# Editing a helical minibinder against a Methylovorus DUF2171 protein

Target, a DUF2171 domain-containing protein from Methylovorus: MSVSHAILPGMPVLSAQNTKVGTVDGLEGTNLIKLTKDEQGQHHYIPKDWVASTDNAEVKLSCDEKRAVSEWLTQPN

Starting binder, 90 residues: SILRIIANIITIQLKITLNRYETAVNNRASRKILQRYQRILVRLLLALKRTAESAKDDPELRRELMREFKRQSKIVHNRVEELEEIAKHQ

Co-folded model of the target and the binder:
């Protein structure tokens, strides 16, 4: 069974430990999720490959928050 | 219980919003408009989840409402996937 449901704007993005990483703004290209602006007005982008589940109206990542923040992009690649 | 009433109202709003989203897809509405419907659907799902979570003193009601949230979430996500596929090929 596919574990992937649609990744929708407004879904919270949570780390593997359920800490909030961001909120979905939309999709970027075929392989990135664009997050809504942070406190500094900056969009970040994370790979779809990091997504472990989308079942509970949430985008749950397989990685922890520190790794997500250290590796996320500030522009599409 | 008032939480059941709130959950029922949100479920009705989900059905209405899904119908409007489908109509917008069929009318070839812009991507911005379609994404606006998707944001409304997500906001309603999250409201339903919060309603379930506020049943702190009634574990059976909390479980019942959480099952309803999960059922509605699956319906919404599956329908959005179907409608996105239709919109992509218009």
């Amino acid at each position: 069974m596919s574990v992937s449901h649609a990744i929708l704007p407004g879904m919270p993005v949570l780390s593997a430990q359920n800490t909030k990483v961001g909120t979905v703004d939309g999709l970027e290209g075929t392989n990135l999720i664009k997050l809504t602006k942070d406190e500094q007005g900056q969009h970040h982008y994370i790979p779809k490959d990091w997504v472990a589940s989308t079942d509970n109206a949430e985008v749950k990542l397989s990685c922890d928050e520190k790794r997500a923040v250290s590796e996320w992009l500030t522009q599409p690649n | 219980s008032i939480l059941r009433i709130i959950a029922n109202i949100i479920t009705i709003q989900l059905k209405i919003t899904l119908n409007r989203y489908e109509t917008a897809v069929n009318n070839r509405a812009s991507r911005k408009i379609l994404q606006r419907y998707q944001r409304i659907l997500v906001r309603l799902l999250l409201a339903l989840k919060r309603t379930a979570e506020s049943a702190k003193d009634d574990p059976e009601l909390r479980r019942e409402l959480m099952r309803e949230f999960k059922r509605q979430s699956k319906i919404v996500h599956n329908r959005v996937e179907e409608l996105e596929e239709i919109a992509k090929h218009q």

The target site combines strand residues Gly10, Met11, Pro12 and Asp25 with loop segments around Ser4 to Pro9 and Thr54 to Glu58. Binder helices 2 and 3 lie across it. All structures and binding changes here are computed, and none has been confirmed by measurement. Each candidate edits the baseline, meaning the best binder so far.

## Helix 2 and the charged rim

The first candidate combines R39N, L46V and K49R. Binder Arg39 lies against target Pro9 and pairs with Asp25, Leu46 covers target Pro12, and Lys49 pairs with target Glu58. The result is a large predicted affinity loss, so the starting design stays. The variant cannot be placed reliably, leaving no contacts to explain the loss.

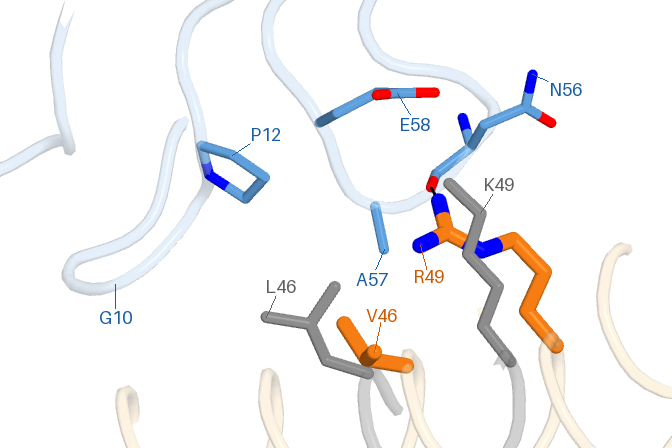
K49R and L46V near target Pro12, Asn56 and Glu58, with old side chains gray, new ones orange and target residues blue. Only one of the repeated predictions is pictured each time, with dashes for its possible hydrogen bonds; some don't hold up in repeat predictions, and the text doesn't count them.

Next come R39K, K49M and F69L, changing both salt-bridging residues and the phenylalanine resting on target Asn56 and Ala57. This form is predicted to grip far less tightly and is dropped. Again there is no trustworthy pose. Methionine cannot pair with target Glu58, but that is only one possible cause.

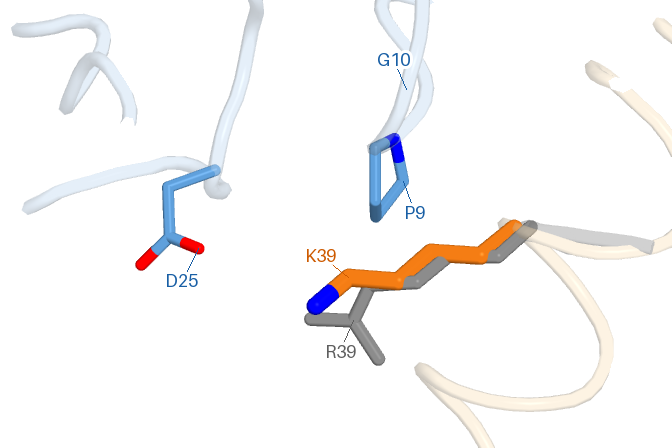
R39K beside target Pro9, Gly10 and Asp25.

## The N-terminal loop and Pro9

Q13K, K74S and H77M arrive together. Binder Gln13 has no lasting target contact, Lys74 grazes target His5, and His77 packs against target His5, Ala6 and Leu8, hydrogen-bonding to the Ala6 backbone. The edits likely make a tighter binder in the model, and all three enter the baseline. Met77 contacts target Ala6, Leu8 and Met11, while its backbone bonds to Ser4. Lys13 and Ser74 stay clear of the target. A flexible, nonpolar side chain plausibly suits this greasy patch, although H77M is not tested alone.

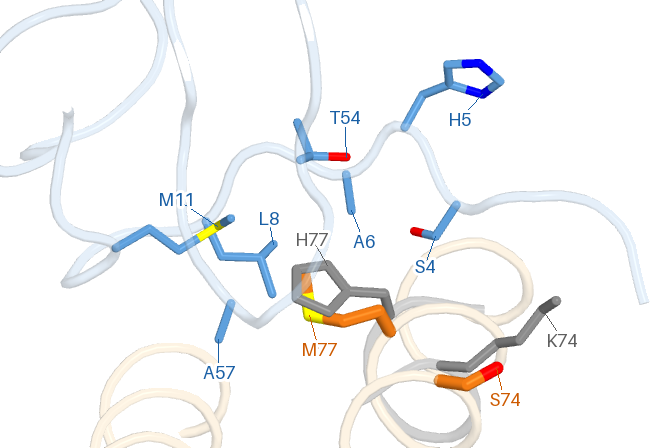
H77M and K74S near target Ser4, His5, Ala6, Leu8 and Met11.

Q38Y replaces a binder glutamine lying against target Leu8 and Pro9. Predicted affinity falls sharply, and the edit is discarded. No dependable pose emerges, so it is only a guess that the ring is too bulky here.

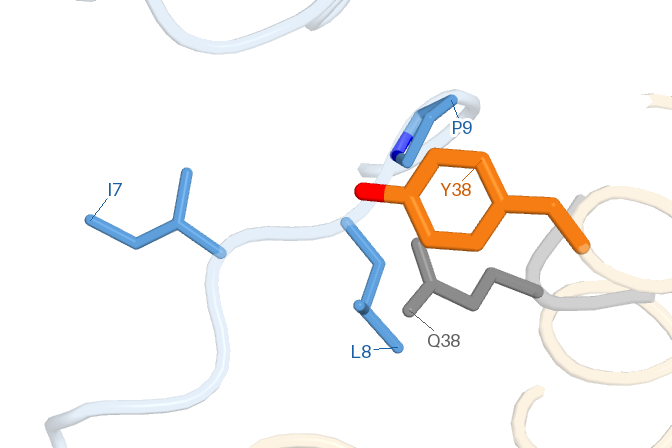
Q38Y beside target Ile7, Leu8 and Pro9.

## Helix 3 and the Asn56 loop

F69K changes the binder ring resting on target Asn56. This form is expected to hold less tightly, and Phe69 stays. Lys69 hydrogen-bonds to Asn56 and pairs with target Glu58, but binder Gln38 leaves Pro9 and Arg39 loses its Asp25 salt bridge. The new polar bonds apparently do not repay the lost packing and the disturbance along helix 2.

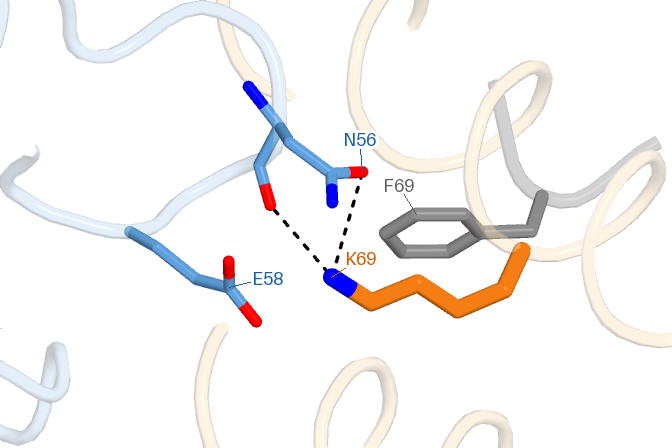
F69K with target Asn56 and Glu58.

S73H enlarges a binder serine that only brushes target Asn56 and Ala57. The edit likely tightens binding in the model, and it joins the baseline. His73 packs against target His5, Asp55, Asn56 and Ala57 and hydrogen-bonds to the Ala57 backbone. Binder Lys49 also gains a bond to the Asn56 backbone. The imidazole seems to fill unused space between the two loops while satisfying a backbone group.

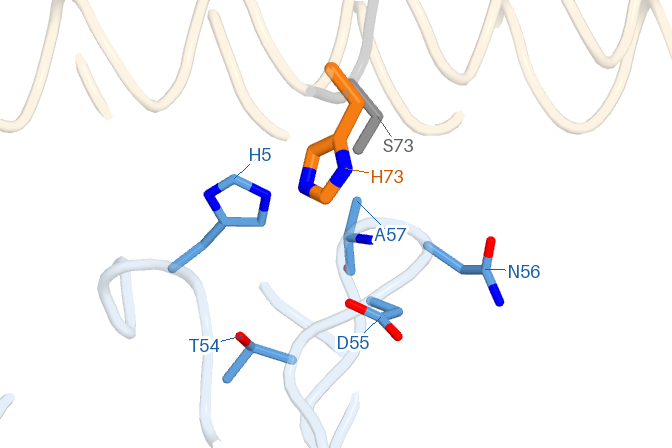
S73H with target His5, Asp55, Asn56 and Ala57.

## The edges of the site

The next candidate carries Q35E, R43K and E81A. Binder Gln35 touches target Pro9, Arg43 has no persistent partner, and Glu81 contacts target Ala6 and bonds to its backbone. Predicted affinity is about level, so the baseline stands. Glu35 hardly reaches Pro9, Lys43 remains free, and Ala81 touches target His5. Binder His73 loses its backbone bond while Leu46 and Met77 gain packing. Either these edge positions matter little or the effects cancel.

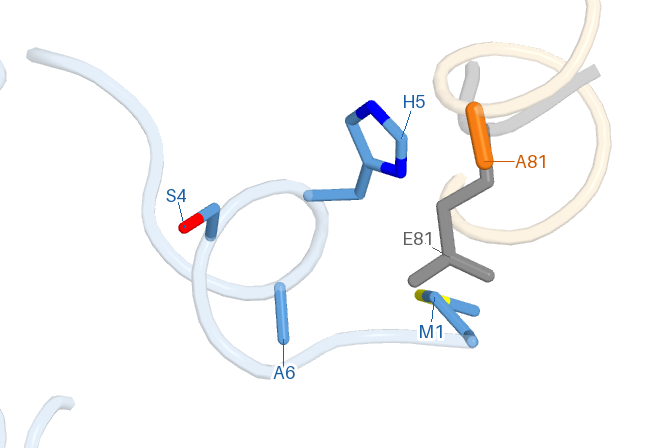
E81A near target Ser4, His5 and Ala6.

L46N, M77F and E81A alter the binder leucine on target Pro12, the methionine on target His5, Ala6 and Leu8, and the glutamate at Ala6. This form is predicted to grip less tightly and is set aside. Asn46 keeps Pro12 and bonds to the target Ala57 backbone, Phe77 trades His5 for Met11, and Ala81 touches His5. Binder Gln38 loses Leu8. Since E81A was tolerated in other company, suspicion falls on the polar residue at 46 or the rigid ring at 77.

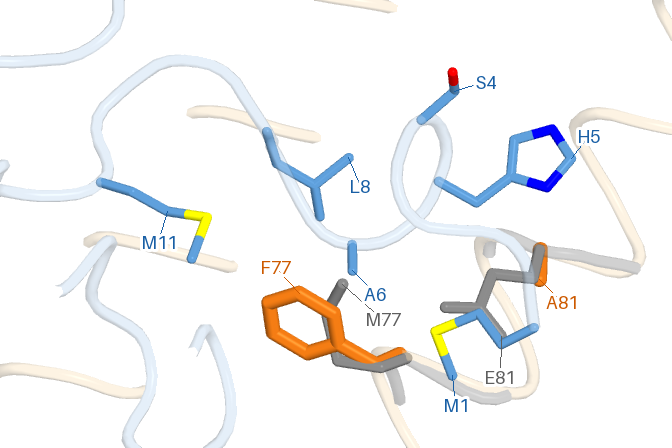
M77F and E81A near target His5, Ala6, Leu8 and Met11.

K49R now appears alone, replacing the binder lysine that bonds to the target Asn56 backbone and pairs with Glu58. The modelled binder is likely neither tighter nor looser, and lysine stays. Arg49 preserves both interactions and adds packing, though binder His73 loses its bond to target Ala57. Either long, positive side chain seems to serve.

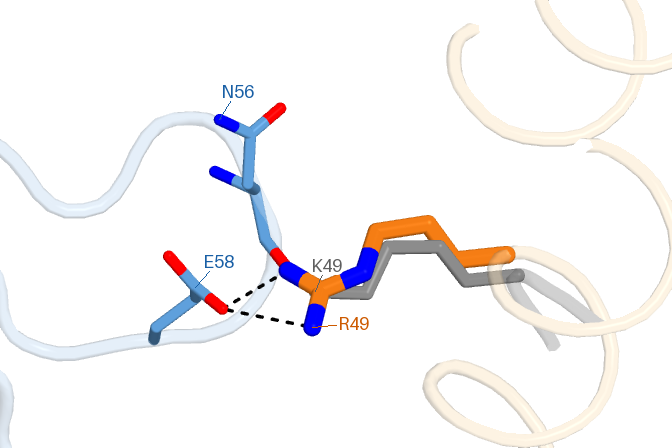
K49R with target Asn56 and Glu58.

## The Leu8 to Pro12 stretch and its flanking loops

L46Q, F69R and E81D change binder residues touching target Pro12, Asn56 and Ala6, respectively. The variant shows a predicted affinity loss and is not kept. Gln46 retains Pro12 and bonds to the target backbone at Asn56 and Ala57, Arg69 bonds to Asn56, and Asp81 bonds to His5 and Ala6. Binder Lys49 loses its backbone bond. Polar groups give up water to make such bonds, which may be a poor trade for nonpolar packing.

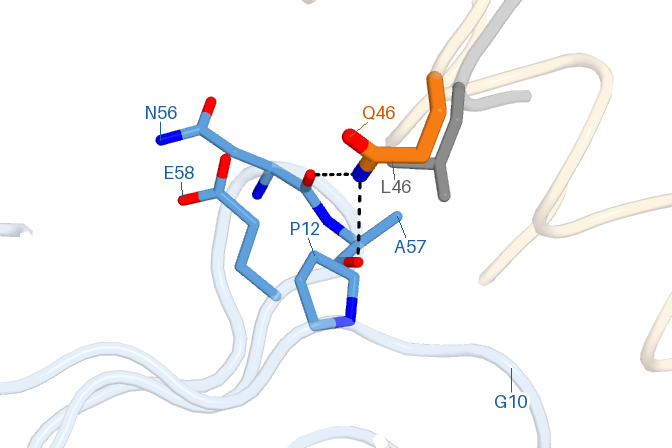
L46Q near target Pro12, Asn56 and Ala57.

Q38M, V42A and K49Q replace the binder glutamine on target Leu8 and Pro9, the valine on target Leu8, Gly10 and Met11, and the lysine at target Asn56 and Glu58. This form is computed to bind far more weakly and is dropped. Without a credible pose, the smaller central side chain and the missing charge are only suspects.

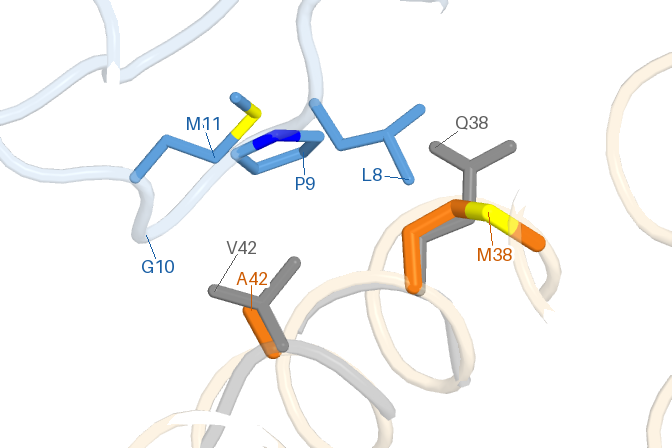
V42A and Q38M near target Leu8 to Met11, with the variant laid onto the earlier design's pose.

Q38A and V42A shorten those same helix 2 residues, alongside K70I, which replaces a binder lysine hydrogen-bonded to target Asn56. The prediction is a much looser binder, and the baseline holds. The pose shifts: Ala38 keeps only target Pro9, Ala42 keeps only Met11, and Ile70 meets Met1 and Val3. Binder Arg31 finds target Asp25, but Leu46 leaves Pro12. Losing the cover over Leu8 may let the helix slide.

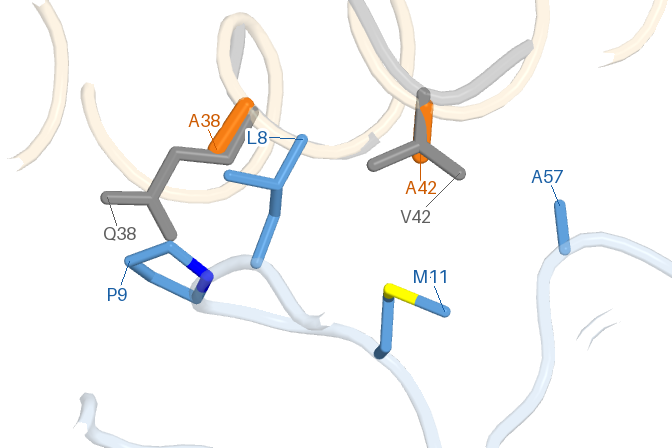
V42A and Q38A near target Leu8, Pro9 and Met11, with the old binder laid onto the new pose.

L46A, F69Y and E81D revisit the binder contacts with target Pro12, Asn56 and Ala6. Predicted affinity drops steeply, and the edits are discarded. Ala46 no longer reaches the target, Tyr69 bonds to the Asn56 backbone, and Asp81 again bonds to His5 and Ala6. Binder Lys49 loses its own bond to Asn56. Uncovering Pro12 is a plausible cost, though it is not isolated.

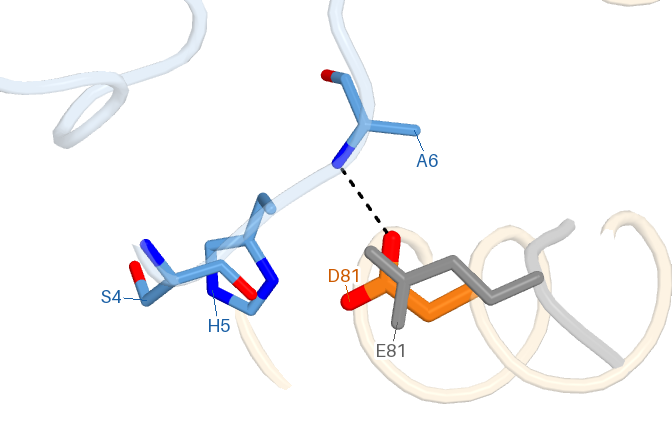
E81D with target Ser4, His5 and Ala6.

## Pro9 and the Thr54 to Glu58 segment

Q35Y, L45Q and F69G change the binder glutamine on target Pro9, a leucine skimming target Ala57, and the ring on target Asn56. This form is predicted to grip much less tightly and goes no further. Tyr35 keeps Pro9 and Gln45 packs against Ala57, but Gly69 contacts nothing. Binder Lys49 loses its backbone bond, and that of His73 moves to Asn56. Glycine removes packing and may also destabilize helix 3.

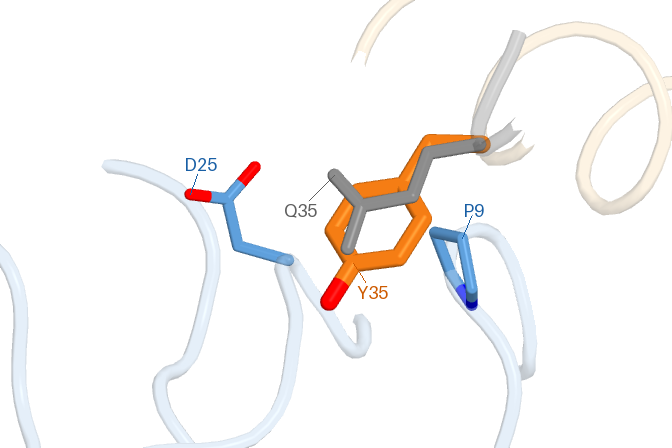
Q35Y near target Pro9 and Asp25.

R39M, K49R and H73W follow. In this baseline, binder Arg39 touches just target Pro9, Lys49 holds Asn56 and Glu58, and His73 spans both target loops. The edits likely make a far looser binder in the model, and none is retained. Met39 and Arg49 preserve their predecessors' contacts. Trp73 moves toward target Thr54 and bonds to the Asp55 backbone, abandoning His5 and Asn56, while binder Glu81 loses its Ala6 bond. K49R alone was neutral, so the oversized indole or the lost charge at 39 seems more likely responsible.

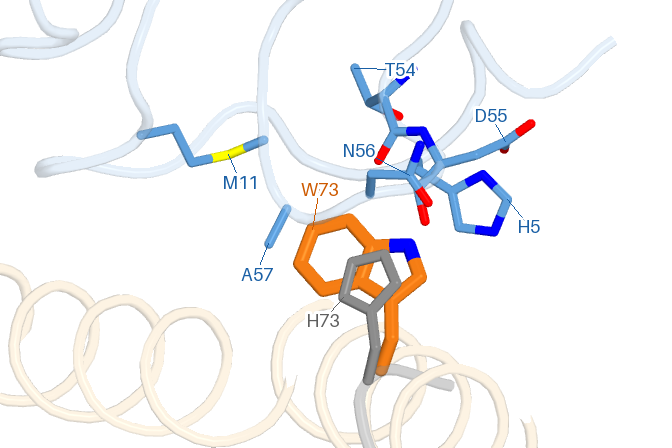
H73W among target His5 and Thr54 to Ala57.

R39M returns with H73G and M77L, which replace the loop-spanning histidine and the methionine on target His5, Ala6 and Leu8. Predicted affinity declines, leaving the baseline unchanged. Met39 keeps target Pro9, Gly73 makes no lasting contact, and Leu77 packs only against Met11, with a backbone bond to Ser4. Helix 3 probably suffers from covering less of both loops.

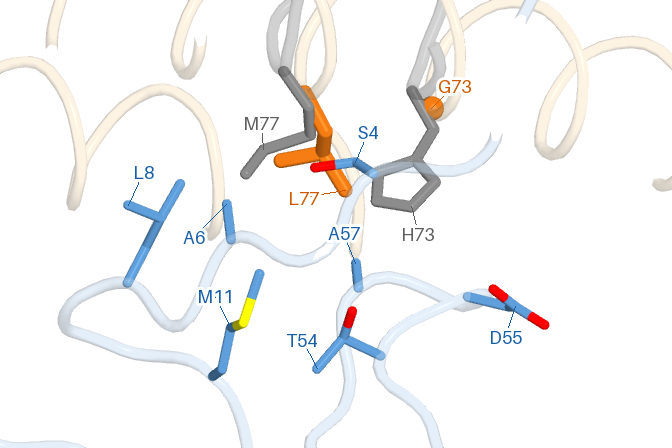
M77L and H73G near target Ser4, Leu8, Met11, Asp55 and Ala57.

R39A, K49M and F69Y alter the binder arginine on target Pro9, the lysine at target Asn56 and Glu58, and the ring on Asn56. This form is expected to bind far less tightly and is dropped. Ala39 still touches Pro9, and Tyr69 packs against Asn56 and bonds to its backbone, but Met49 scarcely reaches either partner. Binder Gln38 and Met77 also lose packing. The missing salt bridge is a reasonable, unproven explanation.

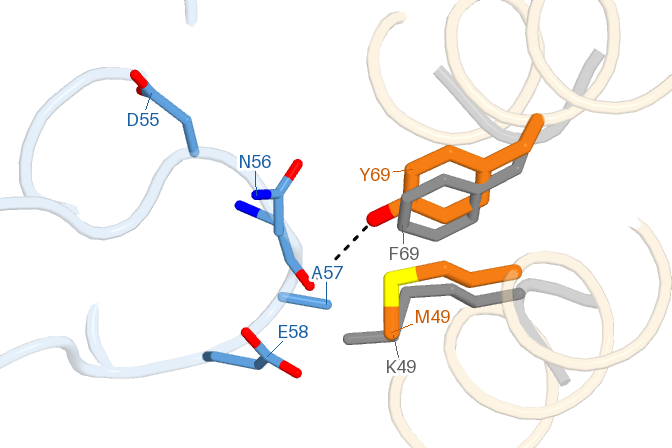
F69Y and K49M near target Asn56, Ala57 and Glu58.

## What the target wants

The best design carries Q13K, S73H, K74S and H77M. It is predicted to bind more tightly than the start, with a confidently modelled interface.

Final binder: SILRIIANIITIKLKITLNRYETAVNNRASRKILQRYQRILVRLLLALKRTAESAKDDPELRRELMREFKRQHSIVMNRVEELEEIAKHQ

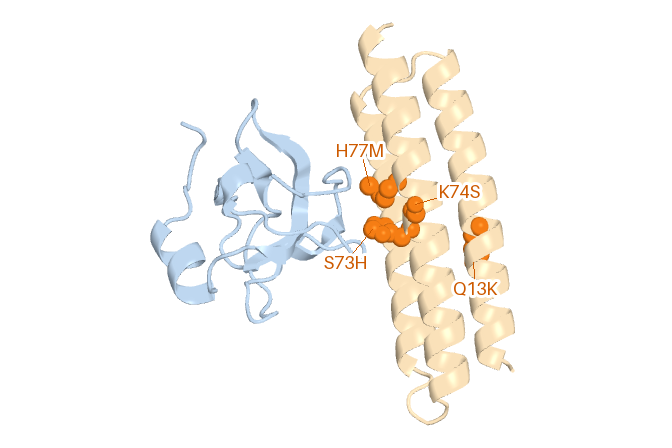
The final complex, with the target pale blue, the binder pale orange and side chains that differ from the start as orange spheres.

On binder helix 2, the predictions favor Gln38 against target Leu8 and Pro9, and nonpolar Val42 and Leu46 over the stretch through Pro12. Position 49 suits lysine or arginine, reaching target Glu58 and the Asn56 backbone. Arg39 is worth keeping, although it is never edited alone.

On helix 3, they favor Phe69 on target Asn56, a medium-sized polar ring in His73 between the loops, and flexible, nonpolar Met77 beside Val80 over target Leu8. Binder positions 35, 43 and 81 look more forgiving.

The models argue against tyrosine at 38 and lysine at 69. Less directly, since these edits come in groups, they discourage shrinking 42 or 46, neutralizing 49, and putting glycine or tryptophan at 73. Extra hydrogen bonds at the expense of nonpolar packing bring no predicted gain here.